A tryptophan on a β-strand is the most distinctive residue of the site examined here, on a DUF1828 domain-containing protein from Oscillatoriaceae. The binder was a nanobody (VHH). All structures and outcomes came from computational prediction, and none was measured in the laboratory.

The target sequence was: MVKIITDQQKIKELAESLYWIRTKEPGRFWFQGKDVYFDVFFKVENEEIVWFEFTWQGNVVTWDKNDPVLKTGVTNELNCGDRLYPASKTVNFDSSPNQELLEFVEAVVKICSIEQPIFAKALQFFN

The starting nanobody, numbered sequentially rather than by an antibody scheme, was: DVQLVESGGGLVQPGGSLRLSCAASESINDDTMMAWYRQGPGEQRELVAVILAGNVTLYADSVKGRFTISRDNAKNMVYLLMSNLRPEDTAVYYCNRAPPAPWGQGTQVTVSS

The two are predicted to dock like this:
Amino acid sequence: MVKIITDQQKIKELAESLYWIRTKEPGRFWFQGKDVYFDVFFKVENEEIVWFEFTWQGNVVTWDKNDPVLKTGVTNELNCGDRLYPASKTVNFDSSPNQELLEFVEAVVKICSIEQPIFAKALQFFN
Amino acid sequence: DVQLVESGGGLVQPGGSLRLSCAASESINDDTMMAWYRQGPGEQRELVAVILAGNVTLYADSVKGRFTISRDNAKNMVYLLMSNLRPEDTAVYYCNRAPPAPWGQGTQVTVSS
């Protein structure tokens, strides 16, 4: 299990490593980090974010319009062998939220929101 | 690098309309994310509207139904059409993009009763 990062400079470097990956599907947005297993996804419908997923080193935070509560968990994407497109992973959700993970993800999203507008809209999920 | 110049602000009565413009010094296209932010007196800059790839738009809850973001890639322009303006919309409005550019001077919108 990878330790949650608390160093503000390292959090800033992580946030700045996210790069937008073009997709063909309207309303779907994928940001990929410099390091493997760092991805952020959005789905936008009717001028609203309807789904958000932040994955980092096997940790996941999700938000879904149909159950509008942030959920934390872990993914199977760190399994060796076949590296798959991140959208094909499975998620095992925690029975209660991982607050340290939520704080880490919020810190990254705040930095991203300065320069990437879709992240500014996502800040609403953290309060 | 990229220069962004905002214009179209002014003094308007409540219920009025304005159209803000943002001229970009480099080409914009369907893959360029463009946004409007605003900063009221003593406030932090906040997102107002964003136009994403495929002309997908998002709005702050406070402006939904009243403001419309659009762009004209052929002219390197982004617009914010503001309708039914309220005193709380008073702010300096800035455009921005991803990848980011330096903030411009903005354009002042004042809505006075």

On the target, Trp20, Phe29 and Val44 lay on strands, Pro117, Ile118 and Lys121 were helical, and Arg22 and Glu47 sat in loops. Each candidate was made from, and compared with, the best nanobody so far, termed the working design.

Predicted binding by the A53E candidate resembled that of the working design, which was kept. In CDR2, Ala53 had rested against the target's Trp20. Glutamate also reached the target's Phe29, but framework Leu47 lost contact with the target's Lys121, and the longer side chain brought no net benefit.

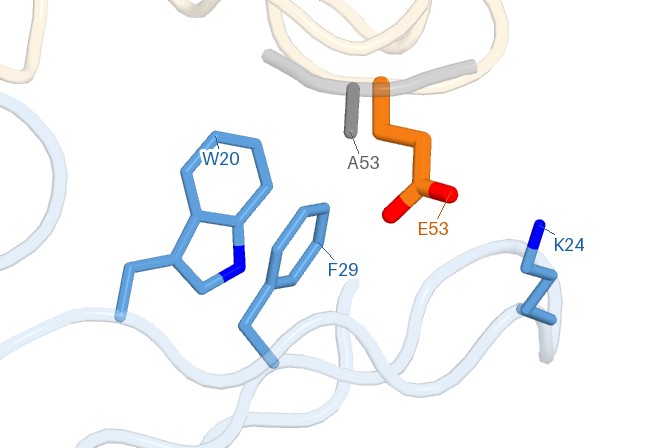
A53E beside target Trp20, Lys24 and Phe29, with the old side chain gray, the new one orange and target residues blue. Dashes in these pictures mark polar contacts in a single prediction; the discussion ignores those that don't recur across predictions.

For M33I with Y59D, predicted binding was lower, and no reliable complex was obtained. Met33 of CDR1 had lain against the target's Trp20, Phe29 and Phe31, while Tyr59 of CDR2 had touched its Glu47. Branched isoleucine may have fitted the aromatic patch poorly, or aspartate may have repelled Glu47.

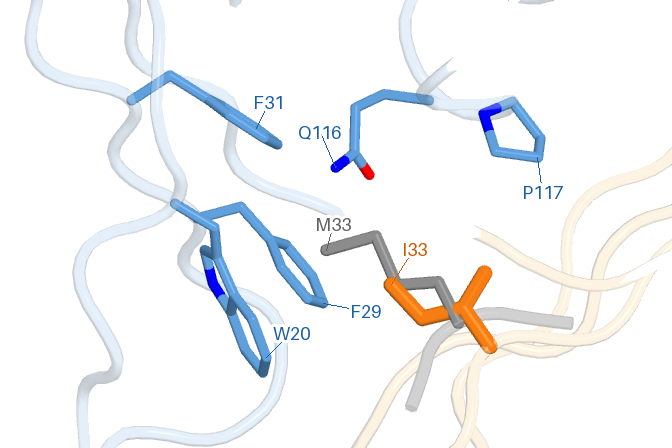
M33I near target Trp20, Phe29 and Phe31.

As a result of A35I and R97S, predicted affinity decreased sharply, and the nanobody could not be placed with confidence. Ala35 of CDR1 had packed against the target's Pro117, and Arg97 of CDR3 had grazed its Glu115. Crowding at the proline and loss of a positive charge were both plausible causes.

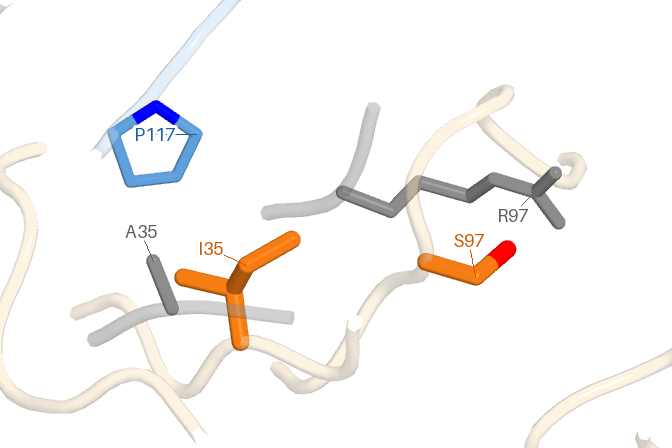
A35I and R97S, shown with target Pro117.

Under N96M, predicted affinity went up. Asn96 of CDR3 had made no consistent contact, whereas methionine lay against the target's Glu115 and Pro117. Its longer, flexible, nonpolar side chain probably suited the proline ring. The mutation entered the working design.

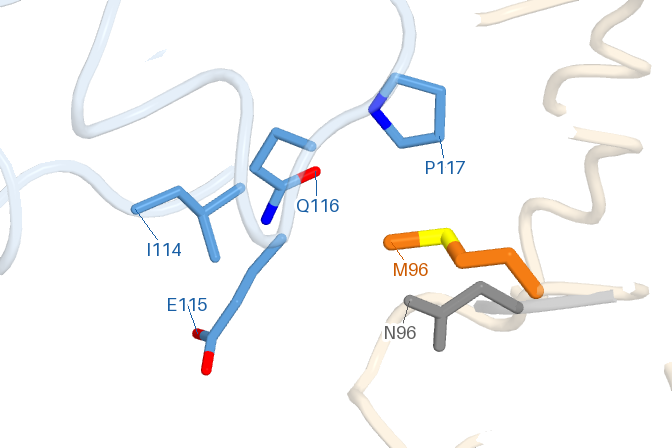
N96M beside target Glu115 and Pro117.

Predicted binding by the L58F candidate trailed far behind that of the working design. Leu58 of CDR2 had nestled among the target's Val44, Glu47, Glu48, Ile49 and Lys121. Phenylalanine gave no dependable binding mode, suggesting that a rigid ring did not fit this enclosed space.

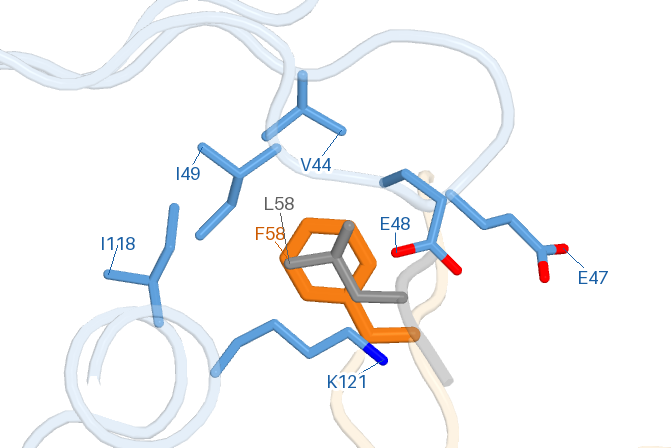
L58F among target Val44, Glu47, Glu48, Ile49, Ile118 and Lys121.

For D31Q, predicted binding was lower. Asp31 of CDR1 had packed against the target's Trp20 and Arg22 and formed a salt bridge with the arginine. Neutral glutamine kept the packing but lost the bridge, so the charge appeared to matter.

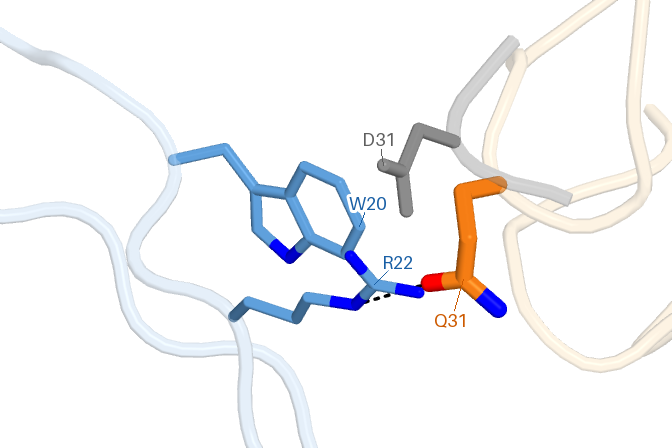
D31Q beside target Trp20 and Arg22.

As a result of V50S, predicted affinity increased. Both valine and serine at this CDR2 position touched the target's Pro117, but with serine the binder's Leu52 reached the proline too. The smaller side chain may have let the loop settle closer. Ser50 was carried forward.

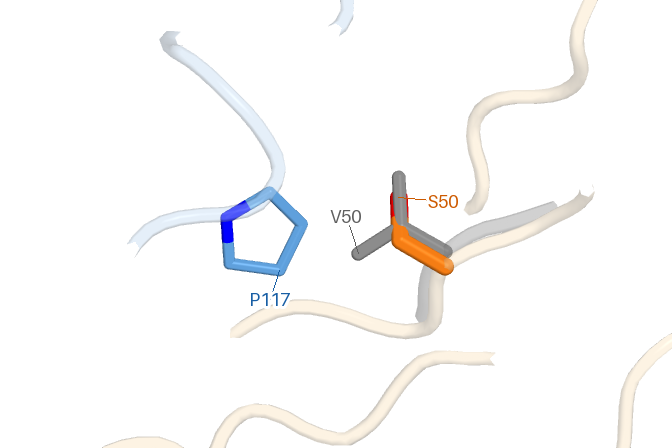
V50S beside target Pro117.

Under V56I with M96N, predicted affinity went down. Isoleucine in CDR2 preserved valine's contacts with the target's Phe29 and Val44. The restored Asn96, however, gave up methionine's packing on the target's Glu115 and Pro117 and only brushed Ile114 and Glu115, making the reversion the likelier cause.

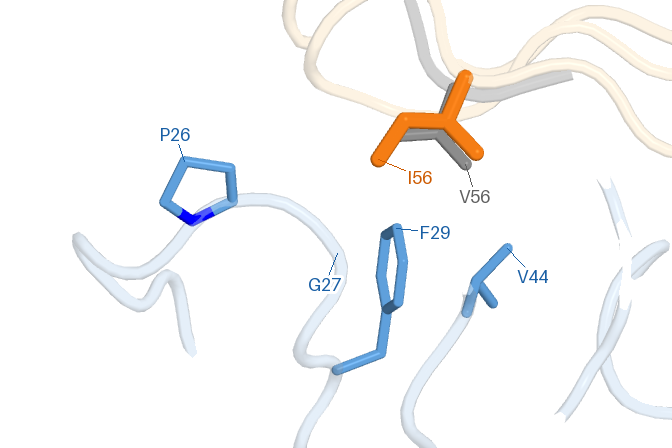
V56I near target Phe29 and Val44.

Predicted binding by the L52Y candidate fell far short of that of the working design, and no credible complex emerged. Leu52 of CDR2 had sat among the target's Phe29, Pro117 and Ile118, a nonpolar cluster that seemed better matched to leucine than to a bulky, hydroxyl-bearing ring.

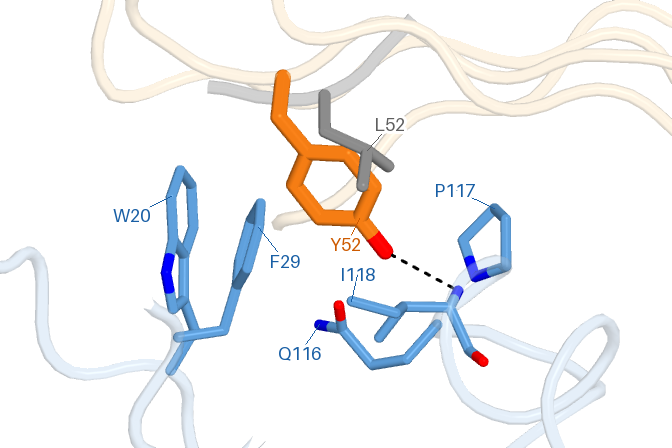
L52Y among target Trp20, Phe29, Gln116, Pro117 and Ile118.

For L58Y, predicted binding was much lower. The binder's Leu58 had by then been contacting the target's Val44, Glu47, Glu48, Ile118 and Lys121. Tyrosine, like phenylalanine, left the placement uncertain, which pointed to the ring they share as the difficulty.

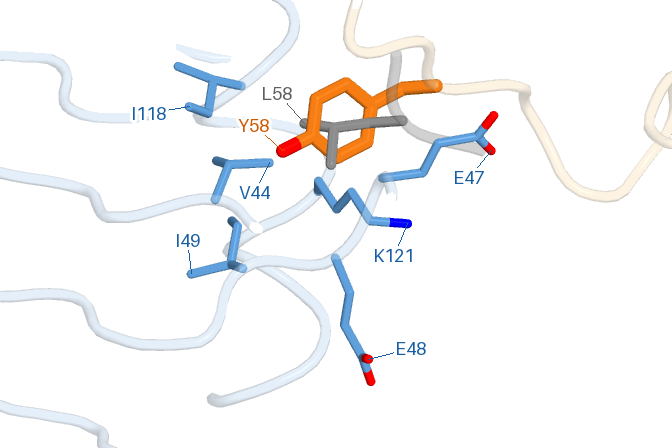
L58Y among target Val44, Glu47, Glu48, Ile49, Ile118 and Lys121.

As a result of D30E and T57Y, predicted affinity increased, and both joined the working design. Position 30 in CDR1 made no lasting contact with either side chain. In CDR2, Thr57's hydrogen bond to the target's Glu47 gave way to tyrosine packing against that residue, while the binder's Met96 lost the target's Glu115. The ring may have offered a broader contact surface, but neither mutation was tested alone.

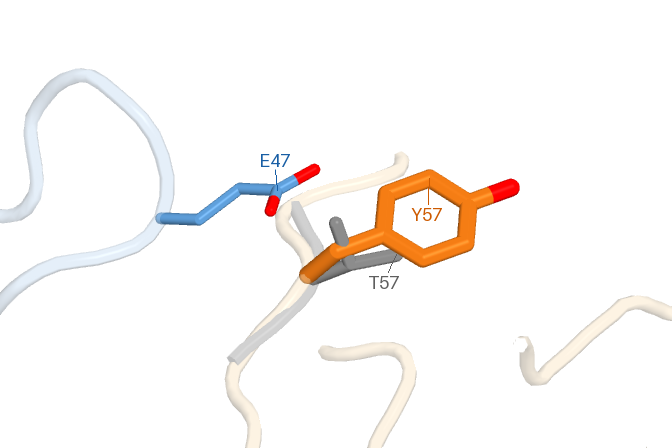
T57Y beside target Glu47.

Under L52Y, applied to this newer working design, predicted affinity went down. Tyrosine now kept leucine's partners, reached the target's Trp20, and hydrogen-bonded to its Gln116 and the backbone of its Ile118. The binder's Met33 and Tyr37 gained the target's Pro117, and Asp31 bonded to the backbone of its Arg22. Yet the binder's Ala35, Leu47 and Ala53 lost the target's Pro117, Lys121 and Trp20, respectively. The ring apparently made its contacts by displacing others.

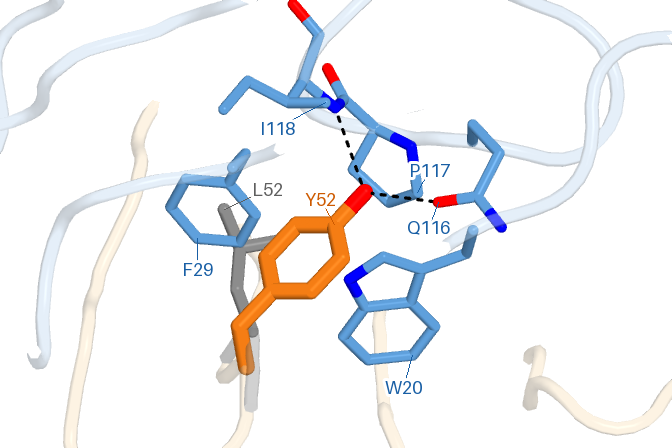
L52Y with target Trp20, Phe29, Gln116, Pro117 and Ile118.

Predicted binding by the candidate combining N29D and L52Y trailed that of the working design. Neither asparagine nor aspartate at CDR1 position 29 engaged the target steadily. Tyr52 formed the same hydrogen bonds, and the binder's Ala35, Leu47 and Ala53 suffered the same losses, so the tyrosine probably accounted for the decline.

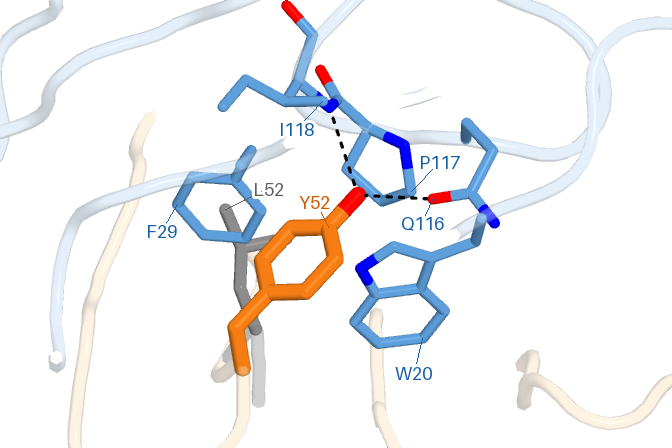
L52Y, from the candidate also carrying N29D, near target Phe29, Gln116 and Ile118.

For P99D, predicted binding was steady, and the mutation was not adopted. Pro99 of CDR3 had lacked a regular partner, and aspartate merely skimmed the target's Trp20 and Gln116. The binder's Met96 and Ala101 picked up the target's Glu115, but these contacts seemed to add little.

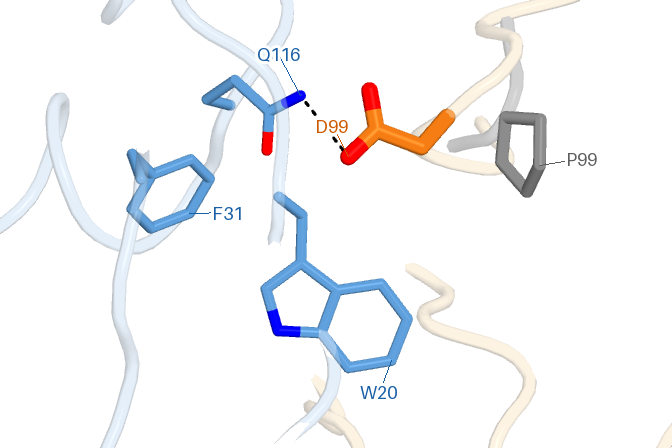
P99D near target Trp20, Phe31 and Gln116.

With V56I alone, predicted affinity held, and valine was retained. Isoleucine still packed against the target's Phe29 and Val44 and additionally touched its Gly27. Tolerance of the extra carbon supported the inference that M96N had caused the earlier decline.

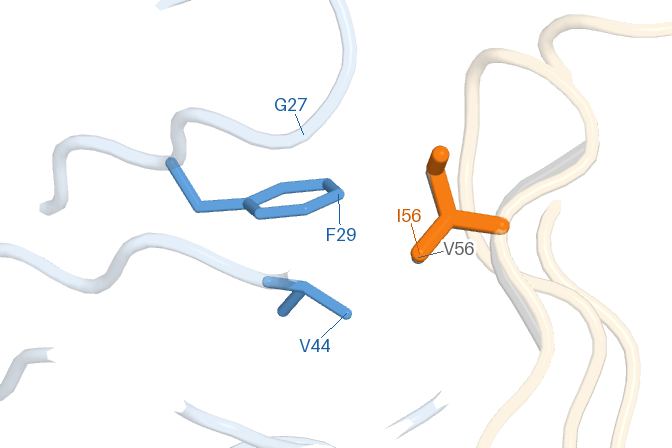
V56I beside target Gly27, Phe29 and Val44.

Under Y59E, predicted affinity went down steeply. The binder's backbone hydrogen bond to the target's Lys121 survived, but tyrosine's packing on the target's Glu47 was replaced by a close approach of two negative charges. Repulsion was a likely cause, consistent with the earlier candidate containing Y59D.

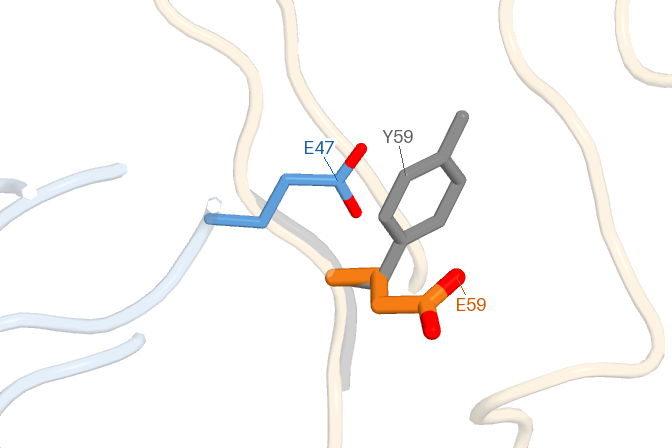
Y59E beside target Glu47.

The best design overall carried D30E, V50S, T57Y and N96M. Its interface was modelled with confidence, and its predicted binding far exceeded that of the starting nanobody.

Its sequence was: DVQLVESGGGLVQPGGSLRLSCAASESINEDTMMAWYRQGPGEQRELVASILAGNVYLYADSVKGRFTISRDNAKNMVYLLMSNLRPEDTAVYYCMRAPPAPWGQGTQVTVSS

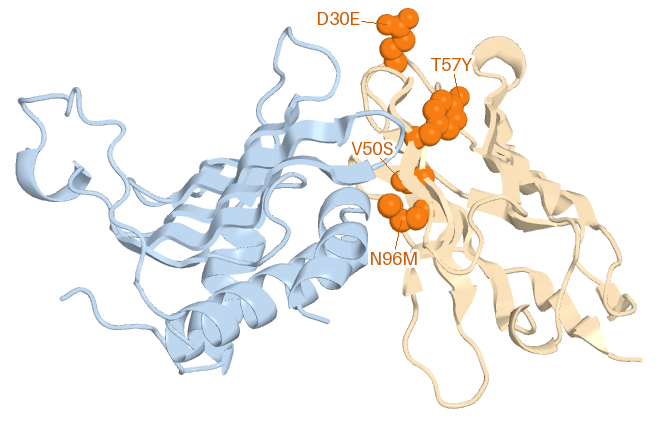
The final complex, with the target pale blue, the binder pale orange and side chains that differ from the start as orange spheres.

Taken together, the predictions favored a binder that enclosed the target's Pro117 with a small serine at position 50, methionine at 96 and leucine at 52, alongside the original Ala35. They favored leucine at 58 between the target's Val44 and Lys121, and valine or isoleucine at 56 against its Phe29. At the polar margins, they preferred a negative charge at binder position 31 facing the target's Arg22, and tyrosine at 59 against its Glu47. Tyr57 also met that glutamate, though its benefit was seen only together with Glu30. The changes to avoid were tyrosine at 52, aromatic rings at 58, a neutral replacement for Asp31 and an acidic side chain at 59, even where a substitution added contacts or kept a hydrogen bond.